The target is the bacterial Immunity protein 53.

Target sequence: MAEWKPISITELYDQILKTETDLTGELWNFWQLIKITPSKWIEKEYGDEGDGFWVVAICGTKIIWYNDIEEGFNISDYKNYGQIEGYYCNQDELNWAVTRLFDLIKFGGEIIGQAGPPQNLA

Starting minibinder sequence: SELEAIIEAAIRVVPDPELARRLREAYRRDDLEEIYFLLLQLEFKAVARGRKDDAGVVGNPKRYLILNAGLSREEARAARERFRRRVAQ

Predicted structure:
């Protein structure tokens, strides 16, 4: 029976590289502007399972981070550097997450197409 | 079981009789990969409907499969690959 383990930085770069080159034109420029050297940030809901989650981009109050439980890139807010505000469950590849954030900047509104935070049903 | 209960909660909040039938069949035969595949579709439907909270309920059994029920990384990837192909059609 396999036990889940957090991904390494090497495995994270493998996930980034899968669709990074699908970003072209203004999306490529946007990605270059917002990307960071990946860093693990704290997340209250499930972050302790793997000593945080990898954050790969910062844009204003938004971050792109990799959910290595659900294996996908997600967008959340942050208030304090190093702490992710809001756990999301999308299985999106990098290009979709970057596009989604770009669309928010271009058109306003809210982030569309993310699964909401965990809900407990009593 | 806890997995059955959280799958049934997901079925209740995202109405889809066919996915519900298939989820119940998959659960009865303990087919973890198929359960995960079907939950991906149910989650996608909730997101497409703009129901982020409902999608969050669907997320509960998905995490349980990975963290608690022994769904392997390979099985989860296979299910995600099947899902991506289906969405691309």
């Amino acid at each position: 029976m396999a036990e889940w383990k957090p991904i390494s930085i090497t495995e994270l770069y493998d996930q980034i590289l899968k669709t990074e080159t699908d970003l072209t034109g203004e999306l490529w420029n946007f990605w270059q502007l917002i990307k960071i050297t990946p860093s693990k940030w704290i997340e209250k809901e499930y972050g302790d399972e793997g000593d945080g989650f990898w954050v790969v981009a910062i844009c204003g109050t938004k971050i792109i981070w990799y959910n290595d439980i659900e294996e996908g890139f997600n967008i959340s807010d942050y208030k304090n550097y190093g702490q992710i505000e809001g756990y999301y469950c999308n299985q999106d590849e990098l290009n979709w997450a970057v596009t989604r954030l770009f669309d928010l900047i271009k058109f306003g509104g809210e982030i569309i197409g993310q699964a909401g935070p965990p809900q407990n049903l009593a | 079981s806890e997995l059955e209960a959280i799958i049934e909660a997901a079925i209740r909040v995202v109405p889809d009789p066919e996915l519900a039938r298939r989820l119940r069949e998959a659960y009865r035969r303990d087919d973890l990969e198929e359960i995960y595949f079907l939950l991906l579709q149910l989650e996608f439907k909730a997101v497409a409907r703009g129901r982020k909270d409902d999608a969050g309920v669907v997320g509960n059994p998905k995490r349980y499969l990975i963290l608690n029920a022994g769904l392997s990384r390979e099985e989860a990837r296979a299910a995600r690959e099947r899902f991506r192909r289906r969405v691309a059609q």

All structures and outcomes here are computed predictions that have not been tested by experiment.

Modeling suggests that with the first mutation, L40K, the binder loses affinity for the target. Binder Leu40, in helix 3, rests against target Gln91, and a charged lysine probably suits that spot less well than a compact hydrophobic group. The variant has no reliable bound model, and the starting design remains the current lead.

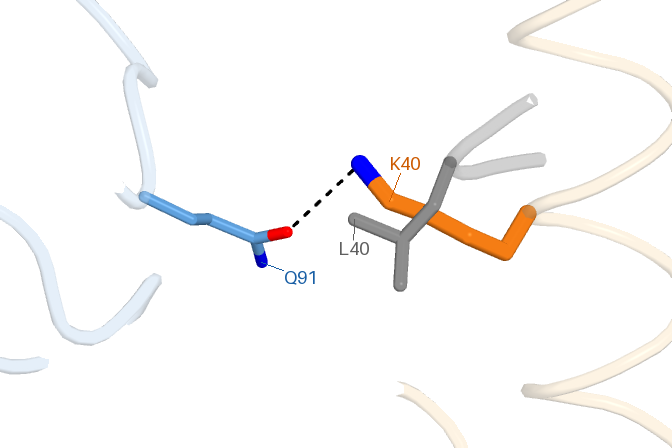
L40K beside target Gln91, with the old side chain in gray, the new one in orange and the target residue in blue. Dashes in these pictures mark polar contacts in a single prediction; only those that persist from model to model count as bonds in the text.

Variant E43R+V47A has a much lower predicted affinity than the current lead. Binder Glu43 and Val47 both lie against target Ala115, and the valine also covers target Gly113. Alanine may leave that surface bare, or arginine may crowd it, but the variant cannot be placed with confidence and neither mutation is isolated.

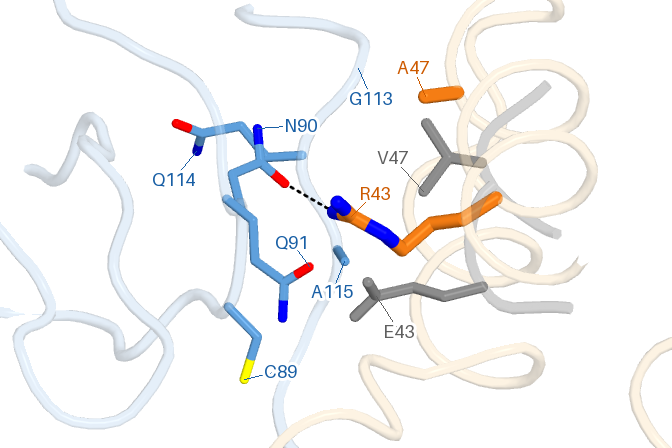
E43R+V47A near target Gln91, Gly113 and Ala115.

With R63Y+I66V, the binder's modelled hold on the target loosens sharply. In helix 4, binder Arg63 hydrogen-bonds to target Tyr46 and forms a salt bridge with target Glu70, while binder Ile66 sits against target Trp4 and Ile69. The new contacts are uncertain, so this step cannot separate lost charge from lost hydrophobic bulk.

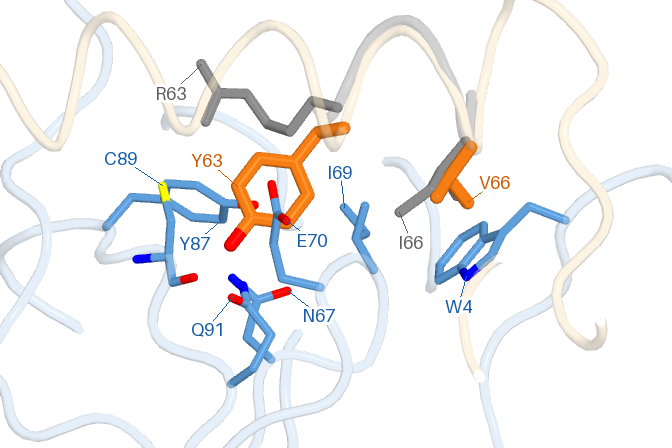
R63Y+I66V overlaid on the earlier design's pose, with target Trp4, Ile69, Glu70 and Tyr87.

I66S is worth a look because it is predicted to impair binding severely. Serine puts a small hydroxyl where the binder's isoleucine meets target Trp4 and Ile69, and no dependable complex emerges. As a lone mutation, it suggests that this patch needs a substantial nonpolar partner.

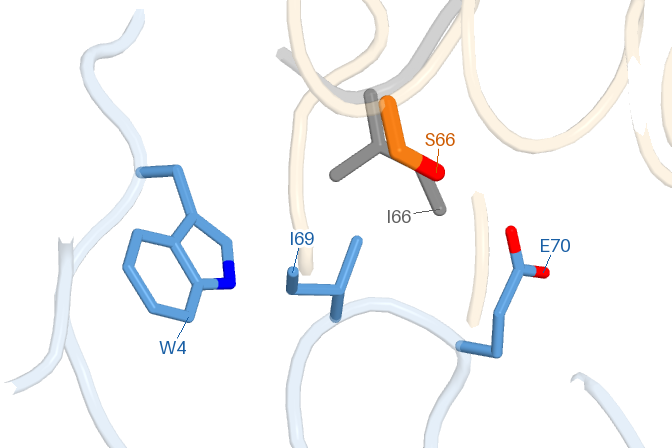
I66S facing target Trp4, Ile69 and Glu70.

With Y36L, the binder is expected to hold the target far less firmly. Binder Tyr36, in helix 3, hydrogen-bonds to target Glu70. Leucine has neither the reach nor the hydroxyl for that bond, which may explain the loss, although the variant's placement is unclear.

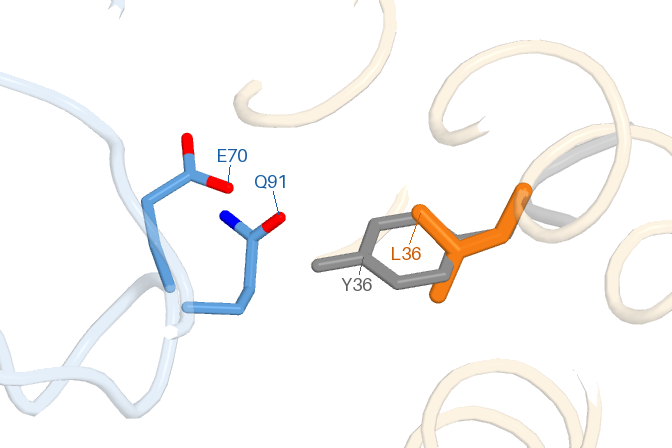
Y36L superimposed on the earlier design's pose, with target Glu70 and Gln91.

Following E43Q, predicted binding is enhanced, and this variant becomes the current lead. Binder Gln43 keeps the contact with target Ala115 but sheds a negative charge, plausibly a benefit against an acidic target. Binder Tyr36 gains a hydrogen bond to target Gln91, and binder Lys52 and Asn60 reach target Gln114 and Pro118, respectively. Binder Arg63 loses its hydrogen bond to target Tyr46.

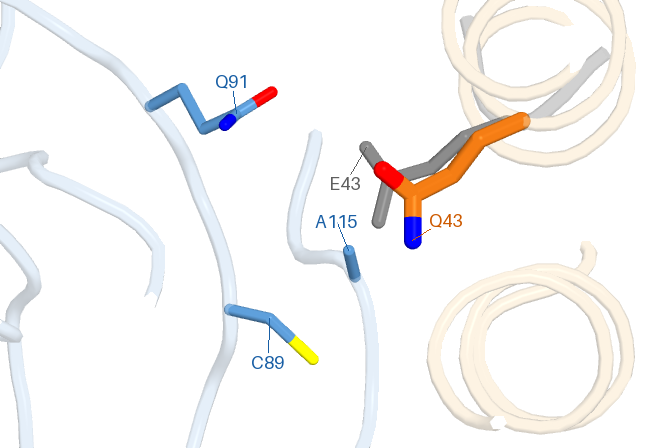
E43Q among target Cys89, Gln91 and Ala115.

Modeling suggests that G70V costs the binder affinity. Binder Gly70 lies in a loop and only grazes target Met1, and valine finds no lasting contact. Binder Tyr36 and Lys52 also lose their new contacts with target Gln91 and Gln114, perhaps because a branched residue strains the loop and shifts the binder.

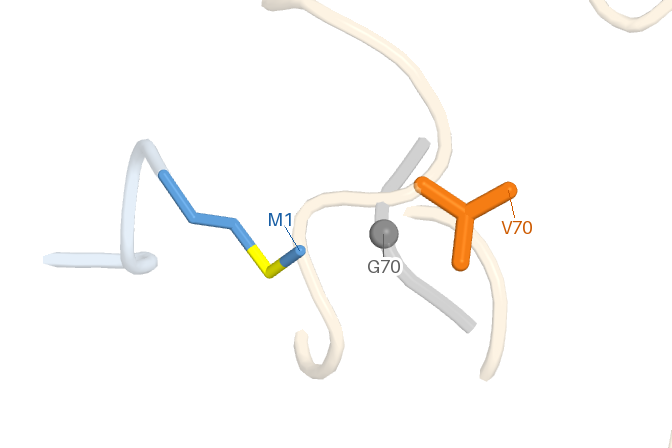
G70V with target Met1.

Variant R63Y+L71I has a higher predicted affinity than the current lead and replaces it. Binder Arg63, at this stage, touches target Tyr46 and Ile69 and hydrogen-bonds to target Tyr87. Tyrosine gives up that bond but lies against target Tyr46, Ile69 and Pro118, a setting well suited to an aromatic ring. Binder loop position 71 makes no stable target contact before or after, though it could contribute indirectly. The result points to I66V as the likelier liability in R63Y+I66V, with the caveat that the backgrounds differ.

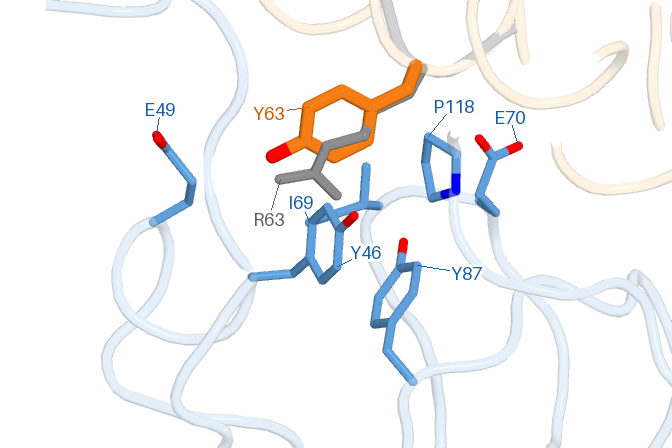
R63Y surrounded by target Tyr46, Ile69, Tyr87 and Pro118.

With Q43L+L67F, the computed hold on the target loosens greatly. Binder Phe67 keeps leucine's contacts with target Trp4 and Glu49 and adds target Ile69, but binder Leu43 lets go of target Ala115. Along helix 3, binder Tyr36, Leu40 and Val47 lose target Glu70, Gln91 and Gly113, respectively. That helix appears to disengage, and either mutation could be responsible.

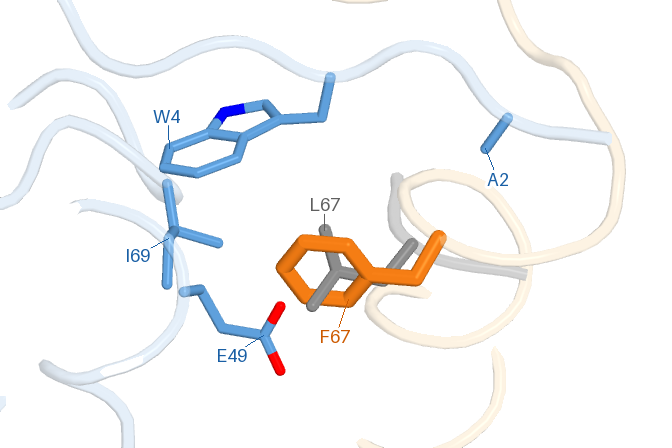
L67F next to target Trp4, Glu49 and Ile69.

I6V+R73I is of interest because it is predicted to weaken binding greatly. Binder Ile6, in helix 1, only brushes target Asn120, whereas binder Arg73, in helix 5, hydrogen-bonds to the backbone of target Lys5 and pairs with target Glu71. Isoleucine can do neither, making R73I the stronger suspect, but there is no trustworthy pose to confirm it.

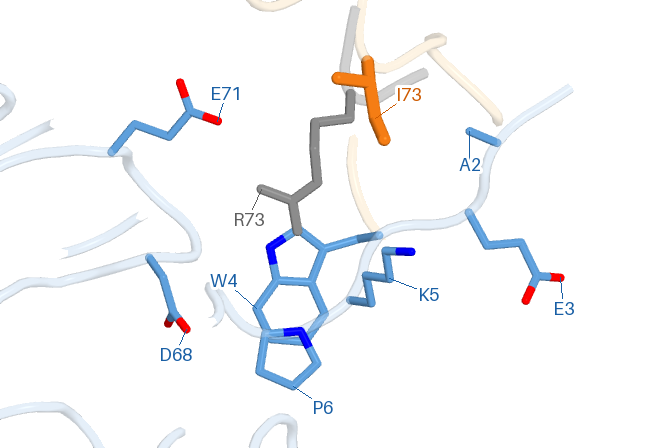
R73I near target Lys5, Asp68 and Glu71.

With K62I+R73E, the modelled binder grips the target much less firmly. Binder Lys62 and Arg73 form salt bridges with target Glu70 and Glu71, respectively. The mutations remove both positive charges and bring a negative one toward this acidic patch. Lost attraction and added repulsion are plausible causes, although the bound arrangement is unresolved.

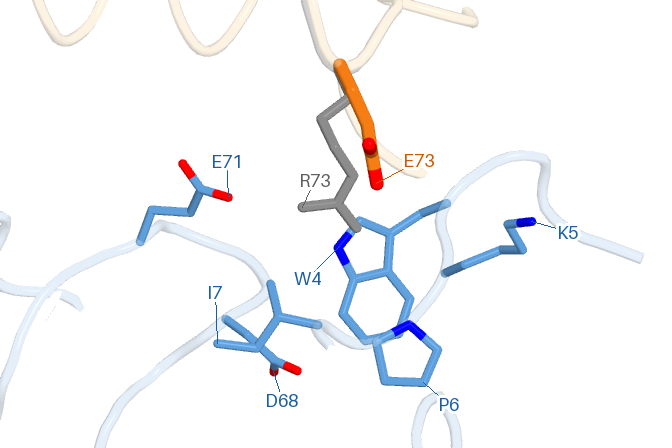
R73E laid over the earlier design's pose, with target Lys5, Asp68 and Glu71.

Following N60K, computed binding is enhanced, and the mutation is carried forward. Binder Lys60, in helix 4, lies along target Pro118 and Gln119 as asparagine does, but without the hydrogen bond to target Asn120. Binder Tyr36 regains its bond to target Gln91. The local contacts do not explain the gain, though extra positive charge may suit the acidic target.

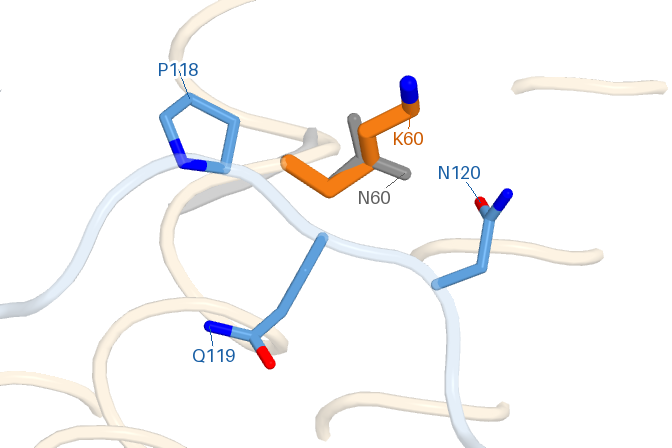
N60K alongside target Pro118, Gln119 and Asn120.

Modeling suggests that with F44D+K62R the binder gains affinity, and both mutations join the current lead. Binder Arg62 preserves the salt bridge to target Glu70, using a guanidinium group that pairs well with carboxylates. Binder position 44 has no persistent target contact as either residue. Elsewhere, binder Gln43 gains a hydrogen bond to target Gln91, and binder Asp53 and Val57 meet target Gln119 and Leu121, while binder Tyr36 loses its bonds to target Glu70 and Gln91. Neither mutation can be credited alone.

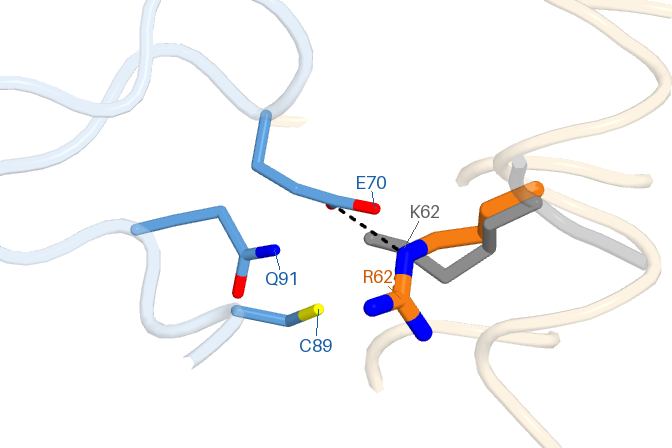
K62R with target Glu70, Cys89 and Gln91.

Variant V47N+K52H has a far lower predicted affinity than the current lead. Binder Asn47 trades valine's nonpolar contact for hydrogen bonds to target Asn90 and the backbone of target Gly113 and Ala115. Binder His52 keeps the backbone bond to target Gly116, but leans on target Ile112 instead of Gln114 and Gly116. The new hydrogen bonds may not repay the cost of stripping water from polar groups, or the lysine's packing may be missed.

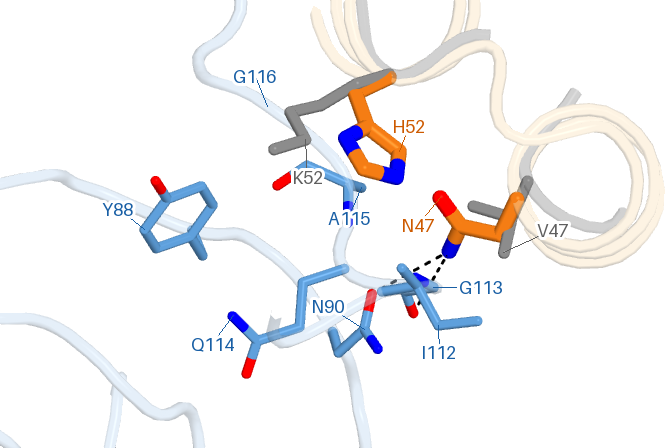
V47N+K52H with target Asn90 and the stretch from Ile112 to Gly116.

With K60Y, the predicted hold on the target loosens. Binder Tyr60 retains target Pro118 and Gln119 and adds target Asn120, yet binder Arg12 and Val13 lose target Leu121, and binder Asp53 loses target Gln119. The ring may displace the target's C-terminal tail, and the lost charge could also matter.

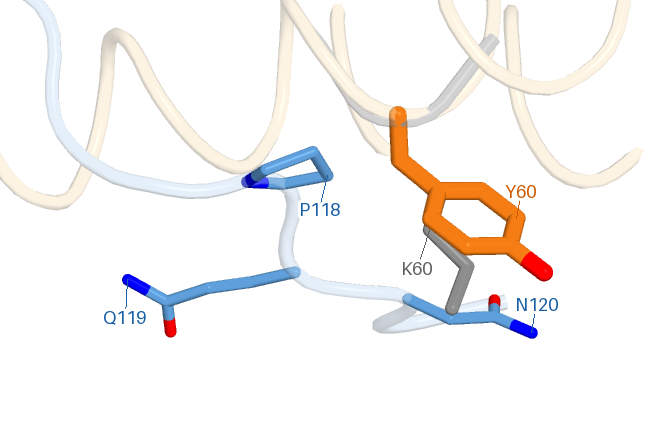
K60Y beside target Pro118, Gln119 and Asn120.

V47I+D53S merits a look because it impairs modelled binding. Binder Ile47 adds target Gln114 to valine's contacts with target Gly113 and Ala115, while binder Ser53 replaces aspartate's packing against target Gln119 with a backbone hydrogen bond. These contacts offer no clear reason for the decline.

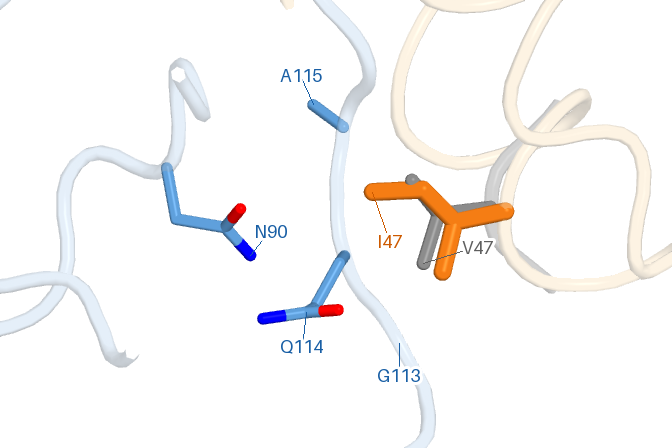
V47I against target Gly113, Gln114 and Ala115.

With A55S+G56W, the binder is predicted to hold the target far less firmly. In helix 4, binder Ala55 touches target Ala115, and binder Gly56 shares a backbone-to-backbone hydrogen bond with target Gln119. Such a close approach probably leaves little room for larger side chains, especially tryptophan, though the variant yields no convincing complex.

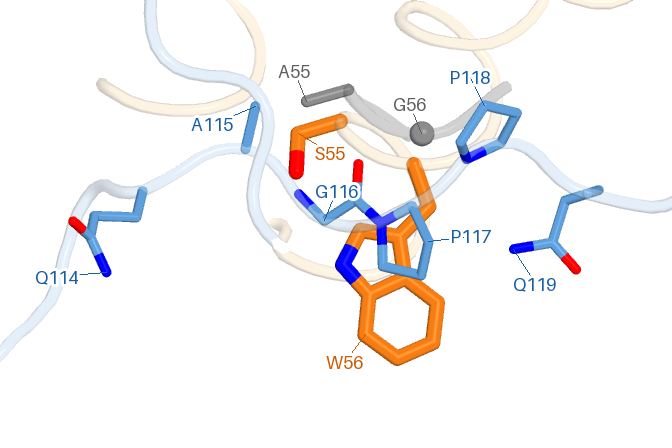
A55S+G56W along the target segment from Gln114 to Gln119.

Following A55W, predicted binding is greatly reduced. A bulky indole replaces the binder methyl group that meets target Ala115, and the binding mode again becomes uncertain. This lone mutation supports the idea that the target's tail needs a small residue here.

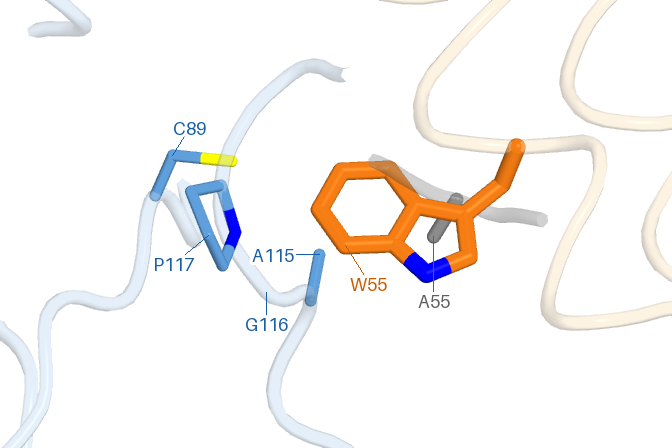
A55W near target Cys89, Ala115, Gly116 and Pro117.

Modeling suggests that with A9L the binder loses affinity. Binder position 9, in helix 1, contacts target Leu121 as either residue, but binder Arg12 loses that same target leucine and binder Lys60 loses target Gln119. The larger side chain may nudge the tail away from its other partners.

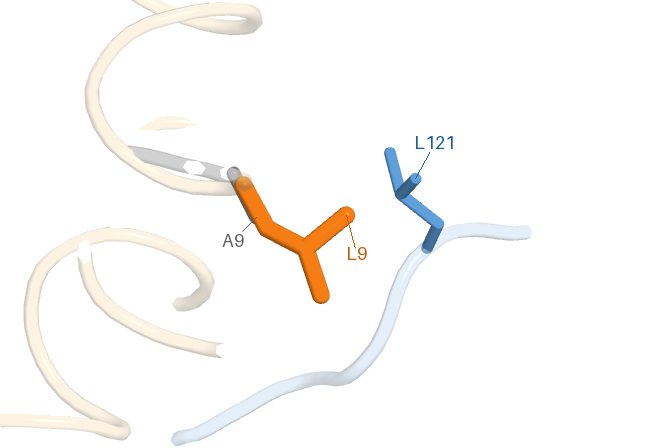
A9L facing target Leu121.

The best design overall carries E43Q+F44D+N60K+K62R+R63Y+L71I. It is predicted to bind far better than the starting design, with a confidently modelled interface.

Final sequence: SELEAIIEAAIRVVPDPELARRLREAYRRDDLEEIYFLLLQLQDKAVARGRKDDAGVVGKPRYYLILNAGISREEARAARERFRRRVAQ

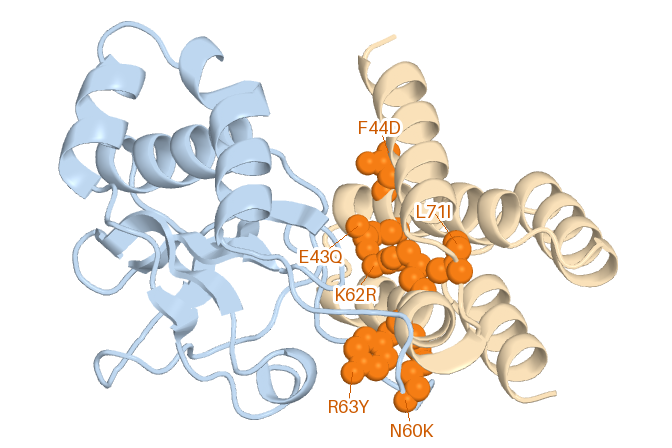
The final complex, with the target in pale blue, the binder in pale orange and the side chains that differ from the start as orange spheres.

The predictions favor a binder that meets the target's acidic residues with positive charge: binder Arg62 at target Glu70, binder Arg73, Arg77 and Arg80 around target Glu71, and binder Arg84 at target Glu93. They also favor hydrophobic or aromatic cover nearby, with binder Ile66 on target Trp4 and Ile69, and binder Tyr63 against target Tyr46, Ile69 and Pro118. On binder helix 3, the preferred set is nonpolar Leu40, neutral polar Gln43 and compact Val47, facing target Gln91, Gly113 and Ala115. Binder Tyr36 is favored over leucine, although its hydrogen bonds do not persist in the final model.

Along the target's tail, the predictions favor small residues at binder positions 9, 55 and probably 56, backbone hydrogen bonds from binder Lys52 and Gly56 to target Gly116 and Gln119, and lysine at binder position 60. They disfavor added bulk beneath that tail, polar replacements for binder Leu40 or Ile66, and variants that strip positive charge from around target Glu70 and Glu71. Extra contacts at a mutated position do not by themselves signal better predicted binding, particularly when contacts elsewhere are lost.